Designing a nanobody against a KTSC domain

An acidic surface broken up by hydrophobic side chains poses a double chemical problem. A binder has to cover the nonpolar groups, yet any carboxylate it buries along the way loses water and needs a new polar partner. The site considered here, on a KTSC domain-containing protein from Pseudomonadota, has this mixed character and also carries a few arginines.

Target sequence: MGINKGEAFAARDIYIDYDFEEVTYRWDHREQKIYVKFYGDQELTDPVAHDNRLYNEALRFGREITREQYEQGFVRR

Starting nanobody (VHH): QLQLVESGGGLVQAGGSMRLSCAASRNEFIVSTGWHRQAPGKQRELVAKIRRLRTYYADSVKGRFTISRDNTKNTVYLQMNSLKVEDTAVYYCAAYDVQDSDTYWGQGTQVTVSS

Backbone model:
Amino acid sequence: MGINKGEAFAARDIYIDYDFEEVTYRWDHREQKIYVKFYGDQELTDPVAHDNRLYNEALRFGREITREQYEQGFVRR
Amino acid sequence: QLQLVESGGGLVQAGGSMRLSCAASRNEFIVSTGWHRQAPGKQRELVAKIRRLRTYYADSVKGRFTISRDNTKNTVYLQMNSLKVEDTAVYYCAAYDVQDSDTYWGQGTQVTVSS
């Protein structure tokens, strides 16, 4: 469980789903920035810090998803 | 900074009901809001959480507690029915903000259930 930071984070974009908090993240490997997208919403414009607590929870307890899943978004009722 | 103010605690007889309120200074950028409780000598435990789409309840309170939100008042409520002595605790409101590194906590409100 969890997402292993490593060479992949240097090599490609990574997309993360953290279902417990209903939030997803996009790692932009070229900019070295983290973007957040809540379930049912558009991606927020401003990146979050690398030490952001919720992002690090998502790395620890979340799952990797595809770009298509991230872009489509999650809507659960 | 996000400010959270709890209210509604107090003394209640077993079998009774009580509603807690958590007023937030804003509602944008909040991921979720939850109620935690801590009884003397015990670890703080998550009781209920309201997220963008779904709610969560600990098994010990399912069917008795209901969490809800009024966005016009930036307030989250915890309706507690069929209260038991075991529900006695300090209840804390907590929220995650998407931009900050910390969880925001209220100061807590005491709930005491007498037999």

All structures and effects on binding described here are computed predictions, and none has been measured. In the starting model, the binder's CDR2 loop meets target D19, E21, E22 and D41. CDR1 lies against target F38, L44 and L54, while CDR3 reaches target V36, F38, N52 and R53. Each mutant is built from the best design so far and compared with it.

1. L53R, in CDR2, is predicted to be severely damaging. The binder's leucine rests against target E22, Y39, V75 and R76, and its backbone hydrogen-bonds to E22. With arginine there is no reliable model of the complex, so any explanation is an inference: a long cation probably suits neither the nonpolar contacts nor the positive charge of target R76.

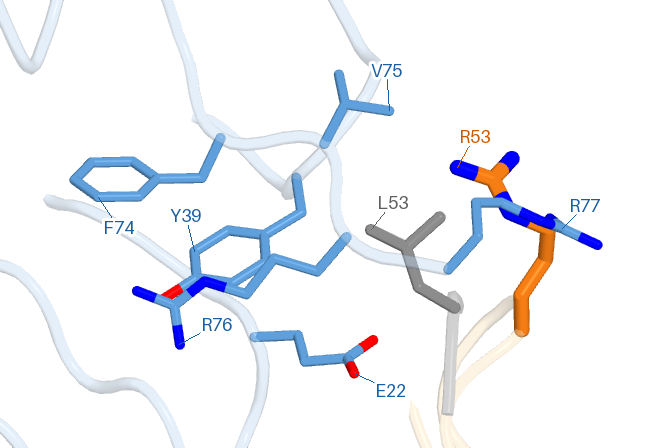
L53R overlaid on the earlier pose, with the old side chain gray, the new one orange, and target residues including E22, Y39, V75 and R76 blue. Each close-up shows one of several predicted models, with close polar atoms joined by dashes; only those that persist from model to model count as bonds in the text.

2. R54I, at the next CDR2 position, scores far below the starting design. The binder's arginine forms salt bridges with target D19 and E22 and a hydrogen bond to the D19 backbone, although it also lies near the like charge of target R76. The mutant cannot be placed with confidence. Isoleucine removes that possible repulsion, but presumably loses much more by leaving the carboxylates unpaired.

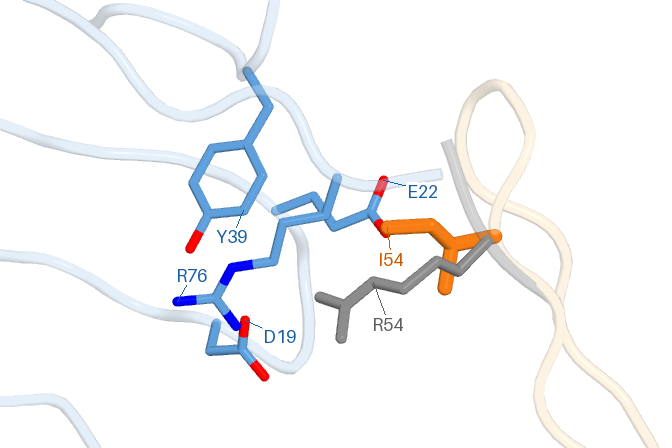
R54I superimposed on the earlier pose, beside target D19, E22, Y39 and R76.

3. With R54Y, the modelled interface deteriorates sharply. Tyrosine can donate a hydrogen bond, which isoleucine cannot, yet this mutant also lacks a dependable pose. A neutral hydroxyl on a rigid ring seems a poor substitute for a charged group shared between target D19 and E22.

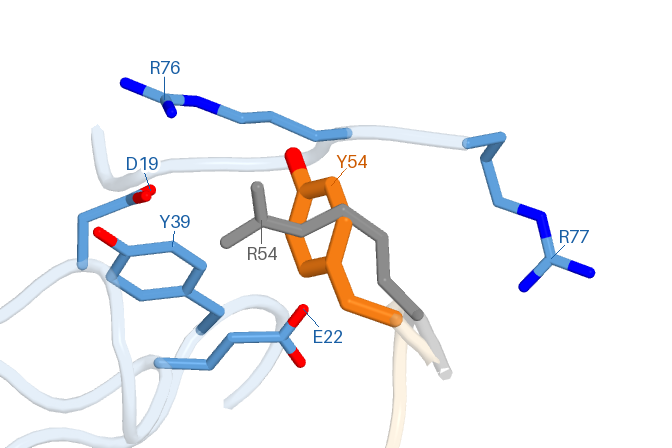
R54Y laid onto the earlier pose, with target D19, E22, Y39, R76 and R77.

4. L53H scores below the starting design. Histidine is shorter than arginine and mostly neutral, and the penalty is smaller, though the binding geometry remains uncertain. Both swaps put a polar group where leucine meets target Y39 and V75, which suggests that this spot prefers an aliphatic side chain.

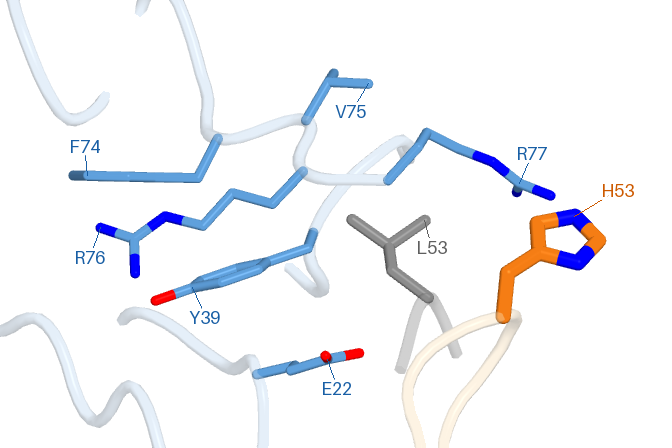
L53H on the earlier pose, among target E22, Y39, V75 and R76.

5. R54K is predicted to be damaging. Lysine preserves the positive charge facing target D19 and E22 and costs less than either neutral replacement, but no trustworthy pose emerges. Charge probably supplies only part of what is needed, since the broad guanidinium of arginine can span neighboring acceptors more readily than a compact ammonium group.

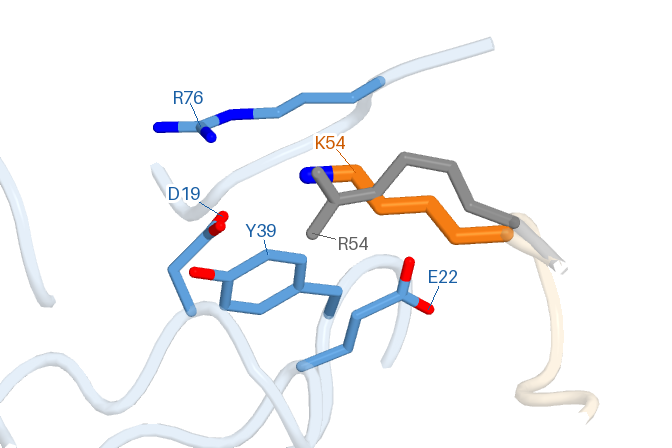
R54K overlaid on the earlier pose, near target D19, E22, Y39 and R76.

6. V98M, in CDR3, makes the modelled interface deteriorate. The binder's valine sits against target V36 and F38 while its backbone hydrogen-bonds to target N52. Methionine's contacts cannot be assigned reliably. As both residues are hydrophobic, shape is the likelier issue: a longer, more flexible chain may not fit while that backbone bond is maintained.

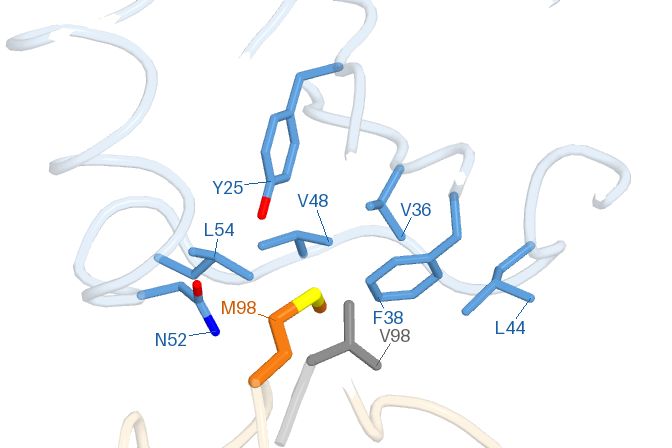
V98M with surrounding target residues, including V36, F38, V48 and N52.

7. E28D, in CDR1, is predicted to be tolerated, scoring about level with the starting design. Neither acid makes a lasting contact with the target, so shortening the side chain plausibly matters little. Elsewhere, binder L53 loses its contact with target R76 at no evident cost. The swap is not carried forward.

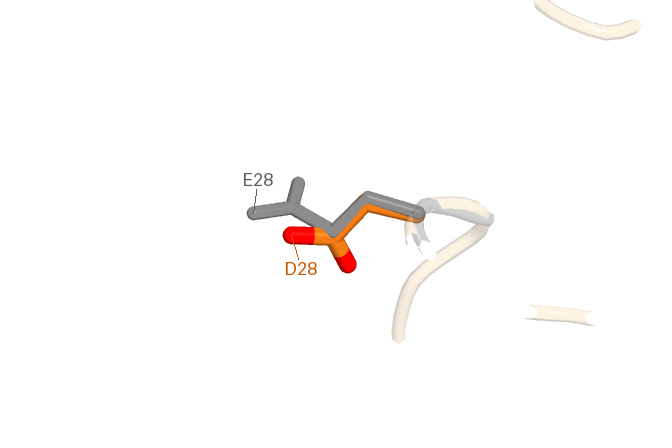
E28D, with no target residue near enough to be drawn.

8. R51H, in CDR2, scores far below the starting design. The binder's arginine lies along target E22 and hydrogen-bonds to the backbone of target F20. The mutant has no well-defined placement. Histidine is probably too short to reach the same backbone group, and it also gives up most of the positive charge beside an acidic stretch.

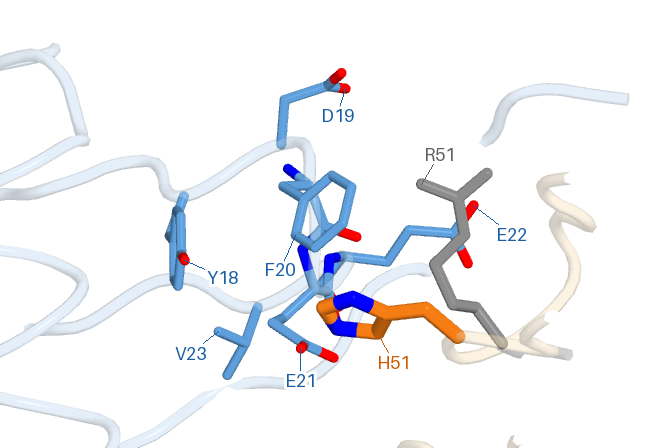
R51H superimposed on the earlier pose, with target residues including D19, F20, E21 and E22.

9. R52F is predicted to be strongly damaging. This CDR2 arginine contacts target F38, forms a salt bridge with target D41 and bonds through its backbone to target E22. Phenylalanine could in principle keep the packing, but it cannot pair with a carboxylate. That loss is a reasonable explanation, although the mutant's pose is too uncertain to confirm it.

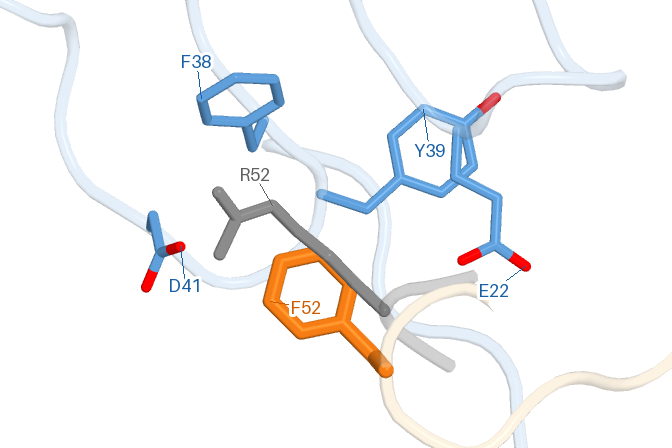
R52F laid onto the earlier pose, beside target E22, F38, Y39 and D41.

10. With K49Y, the modelled interface deteriorates greatly. The CDR2 lysine forms a salt bridge with target E21, whereas the tyrosine mutant yields no credible complex. The swap removes a charge and adds a bulky ring at once, and either could be responsible. The starting design remains the best design so far.

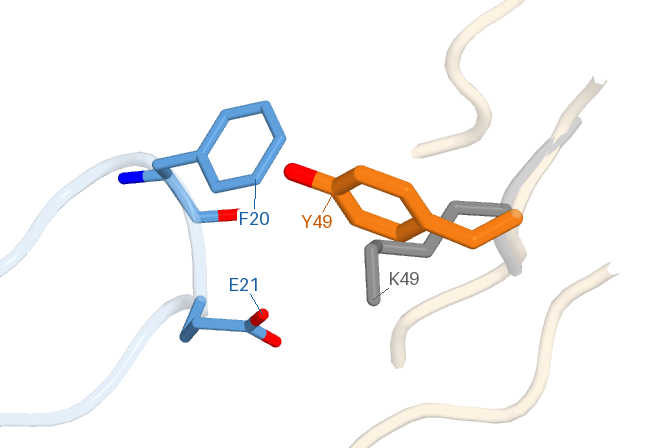
K49Y on the earlier pose, next to target F20 and E21.

11. Q99H, in CDR3, leaves the modelled interface about as good as before. Glutamine only grazes target D46, P47, V48 and N52, and histidine merely brushes the last two. Binder D102 gains a salt bridge with target R53, while binder V31 loses contact with target E21. With no net benefit, the swap is set aside.

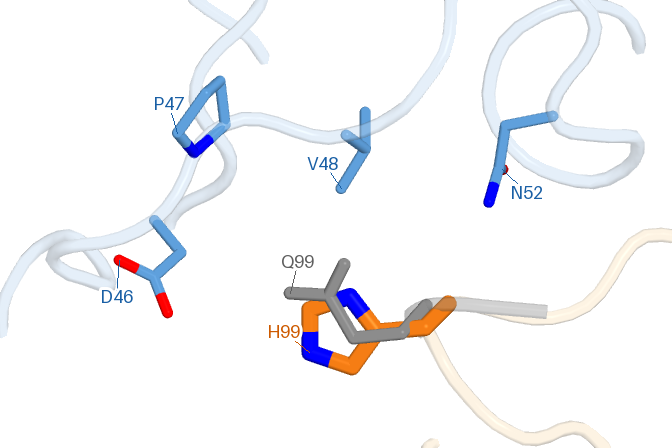
Q99H alongside target D46, P47, V48 and N52.

12. F29Y, in CDR1, is predicted to be highly advantageous. Phenylalanine leans on target L44, and tyrosine keeps that contact while adding a hydrogen bond to target D46. The only chemical difference is a hydroxyl, which appears well suited to a boundary between nonpolar and acidic surface. This mutant becomes the best design so far, and F29Y is carried forward.

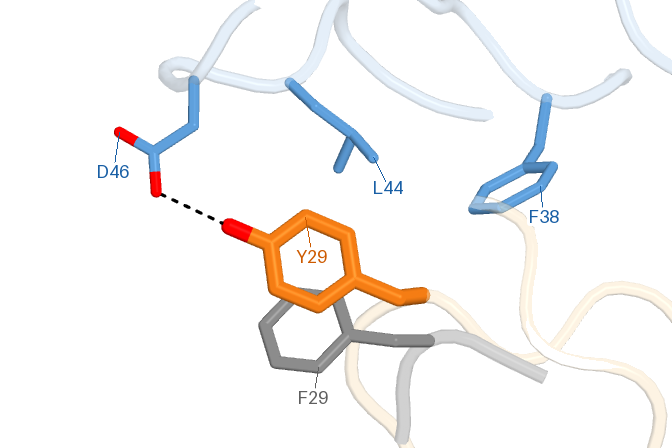
F29Y with target F38, L44 and D46.

13. V31F scores far below the F29Y design. The CDR1 valine nestles among target E21, F38 and L54, and with phenylalanine the binder has no convincing placement. The likely cause is crowding: where a small side chain already fills the space, a large ring can push the surfaces apart despite being hydrophobic.

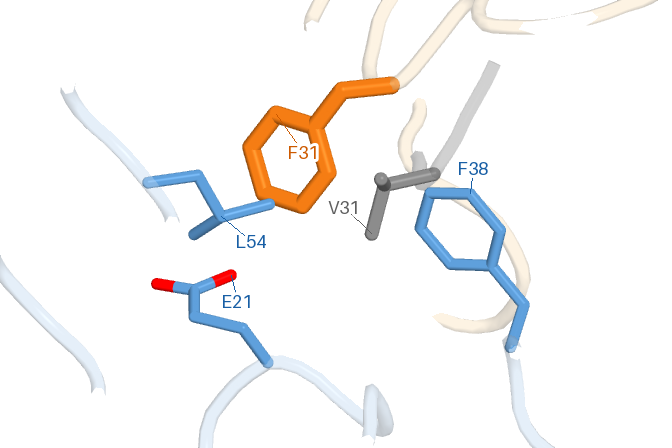
V31F among target E21, F38 and L54.

14. Q99Y is predicted to be tolerated, with no clear gain. In the F29Y design, binder Q99 hydrogen-bonds through its backbone to target N52. Tyrosine instead lies against target L44, D46 and V48 and bonds to the D46 backbone. Binder S32 gains a hydrogen bond to target E21, and binder K49 a contact with target F20. However, binder Y29 loses its bond to target D46, and binder S101 loses its bond to target N52 and its packing against target R53. Gains and losses appear to cancel, and glutamine stays.

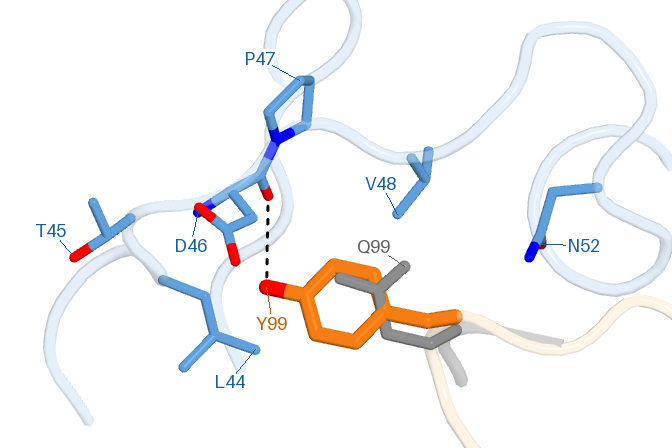
Q99Y with target residues including L44, D46, V48 and N52.

15. Y29H makes the modelled interface deteriorate steeply. Histidine only skims target F38 and L44, giving up tyrosine's packing on L44 and its hydrogen bond to target D46. Binder Q99 and S101 also lose bonds to target N52, and S101 one to the target R53 backbone. New contacts from binder S32 and K49 to target E21 and F20, respectively, do not compensate. The smaller ring probably lacks the reach to serve both packing and bonding, and tyrosine is retained.

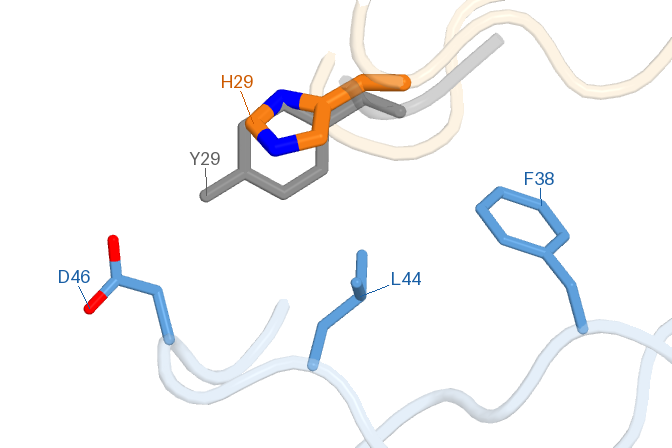
Y29H beside target F38, L44 and D46.

16. D100T, in CDR3, scores above the F29Y design. Aspartate makes only glancing contact with target N52, and threonine is similarly marginal near target N52 and R53. Binder K49 even loses its salt bridge with target E21, so the contacts do not explain the gain. Removing a negative charge near an acidic target might help, as might a change in loop shape. F29Y + D100T becomes the best design so far.

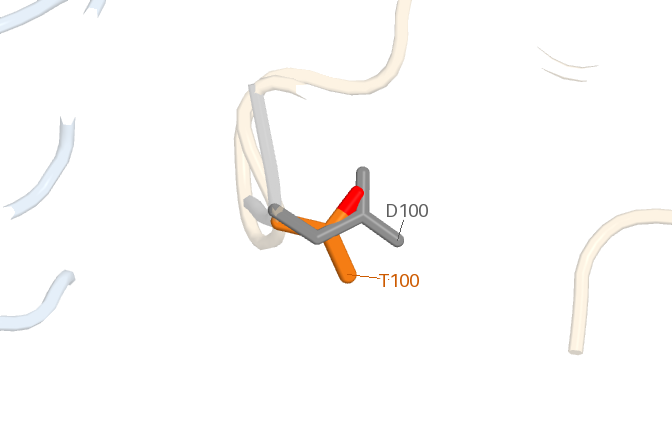
D100T, with no target residue within drawing distance.

17. R54K, now made in F29Y + D100T, is predicted to be damaging. This time the mutant's contacts can be read. Lysine keeps the salt bridge to target D19, the bond to its backbone, and the packing and main-chain hydrogen bond with target E22, but the E22 salt bridge disappears. This supports the inference that arginine engages both acids, lysine only one, and neutral residues form neither salt bridge. Arginine stays.

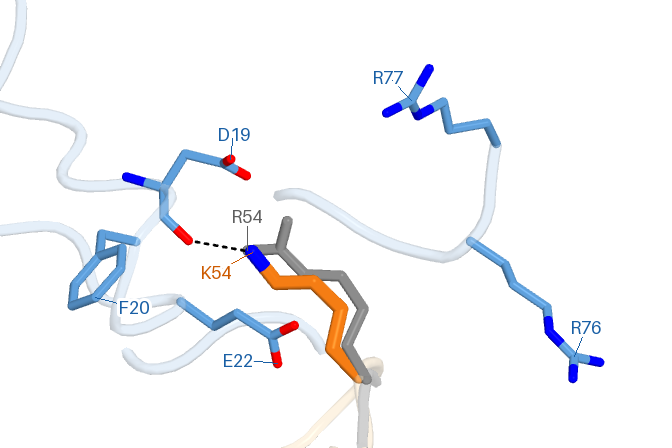
R54K with target D19, F20, E22, R76 and R77.

The best design overall is F29Y + D100T, which scores far above the starting design and has a confidently predicted interface.

Its sequence: QLQLVESGGGLVQAGGSMRLSCAASRNEYIVSTGWHRQAPGKQRELVAKIRRLRTYYADSVKGRFTISRDNTKNTVYLQMNSLKVEDTAVYYCAAYDVQTSDTYWGQGTQVTVSS

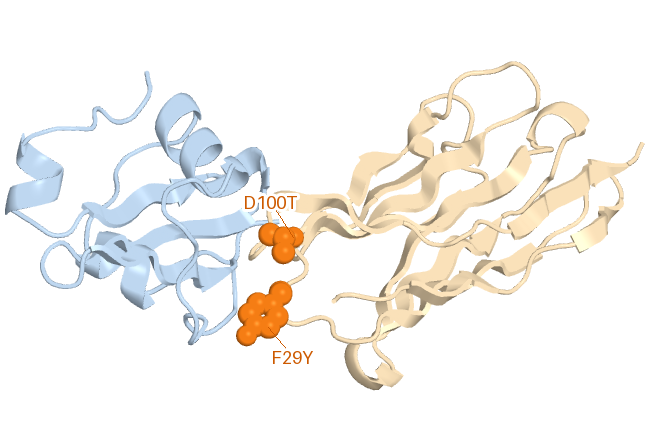
The whole final complex, with the target pale blue, the binder pale orange and the side chains changed by F29Y + D100T as orange spheres.

The predictions favor a binder that meets this target's acids with the CDR2 arginines. Binder R51 reaches the target F20 backbone, binder R52 pairs with target D41, and binder R54 bridges target D19 and E22. Between them, position 53 does best with leucine against target Y39 and V75. Binder K49 is preferred to tyrosine, although its salt bridge is absent from the best design, so that preference may reflect size or overall charge.

Around target F38, the models favor compact valines at binder positions 31 and 98. Position 29 does best with tyrosine, whose ring covers target L44 while its hydroxyl reaches target D46. In CDR3, threonine is favored over aspartate at position 100 for reasons that remain unclear. Binder Y96, S101 and D102 complete the modelled interface along target N52, R53 and L54, but their preferences are untested. Binder positions 28 and 99 accept the swaps tried.

The changes to avoid, on these predictions, are replacing the CDR2 arginines (even with lysine at position 54), putting a polar or charged group at binder position 53, enlarging either interface valine, and shrinking the ring at binder position 29.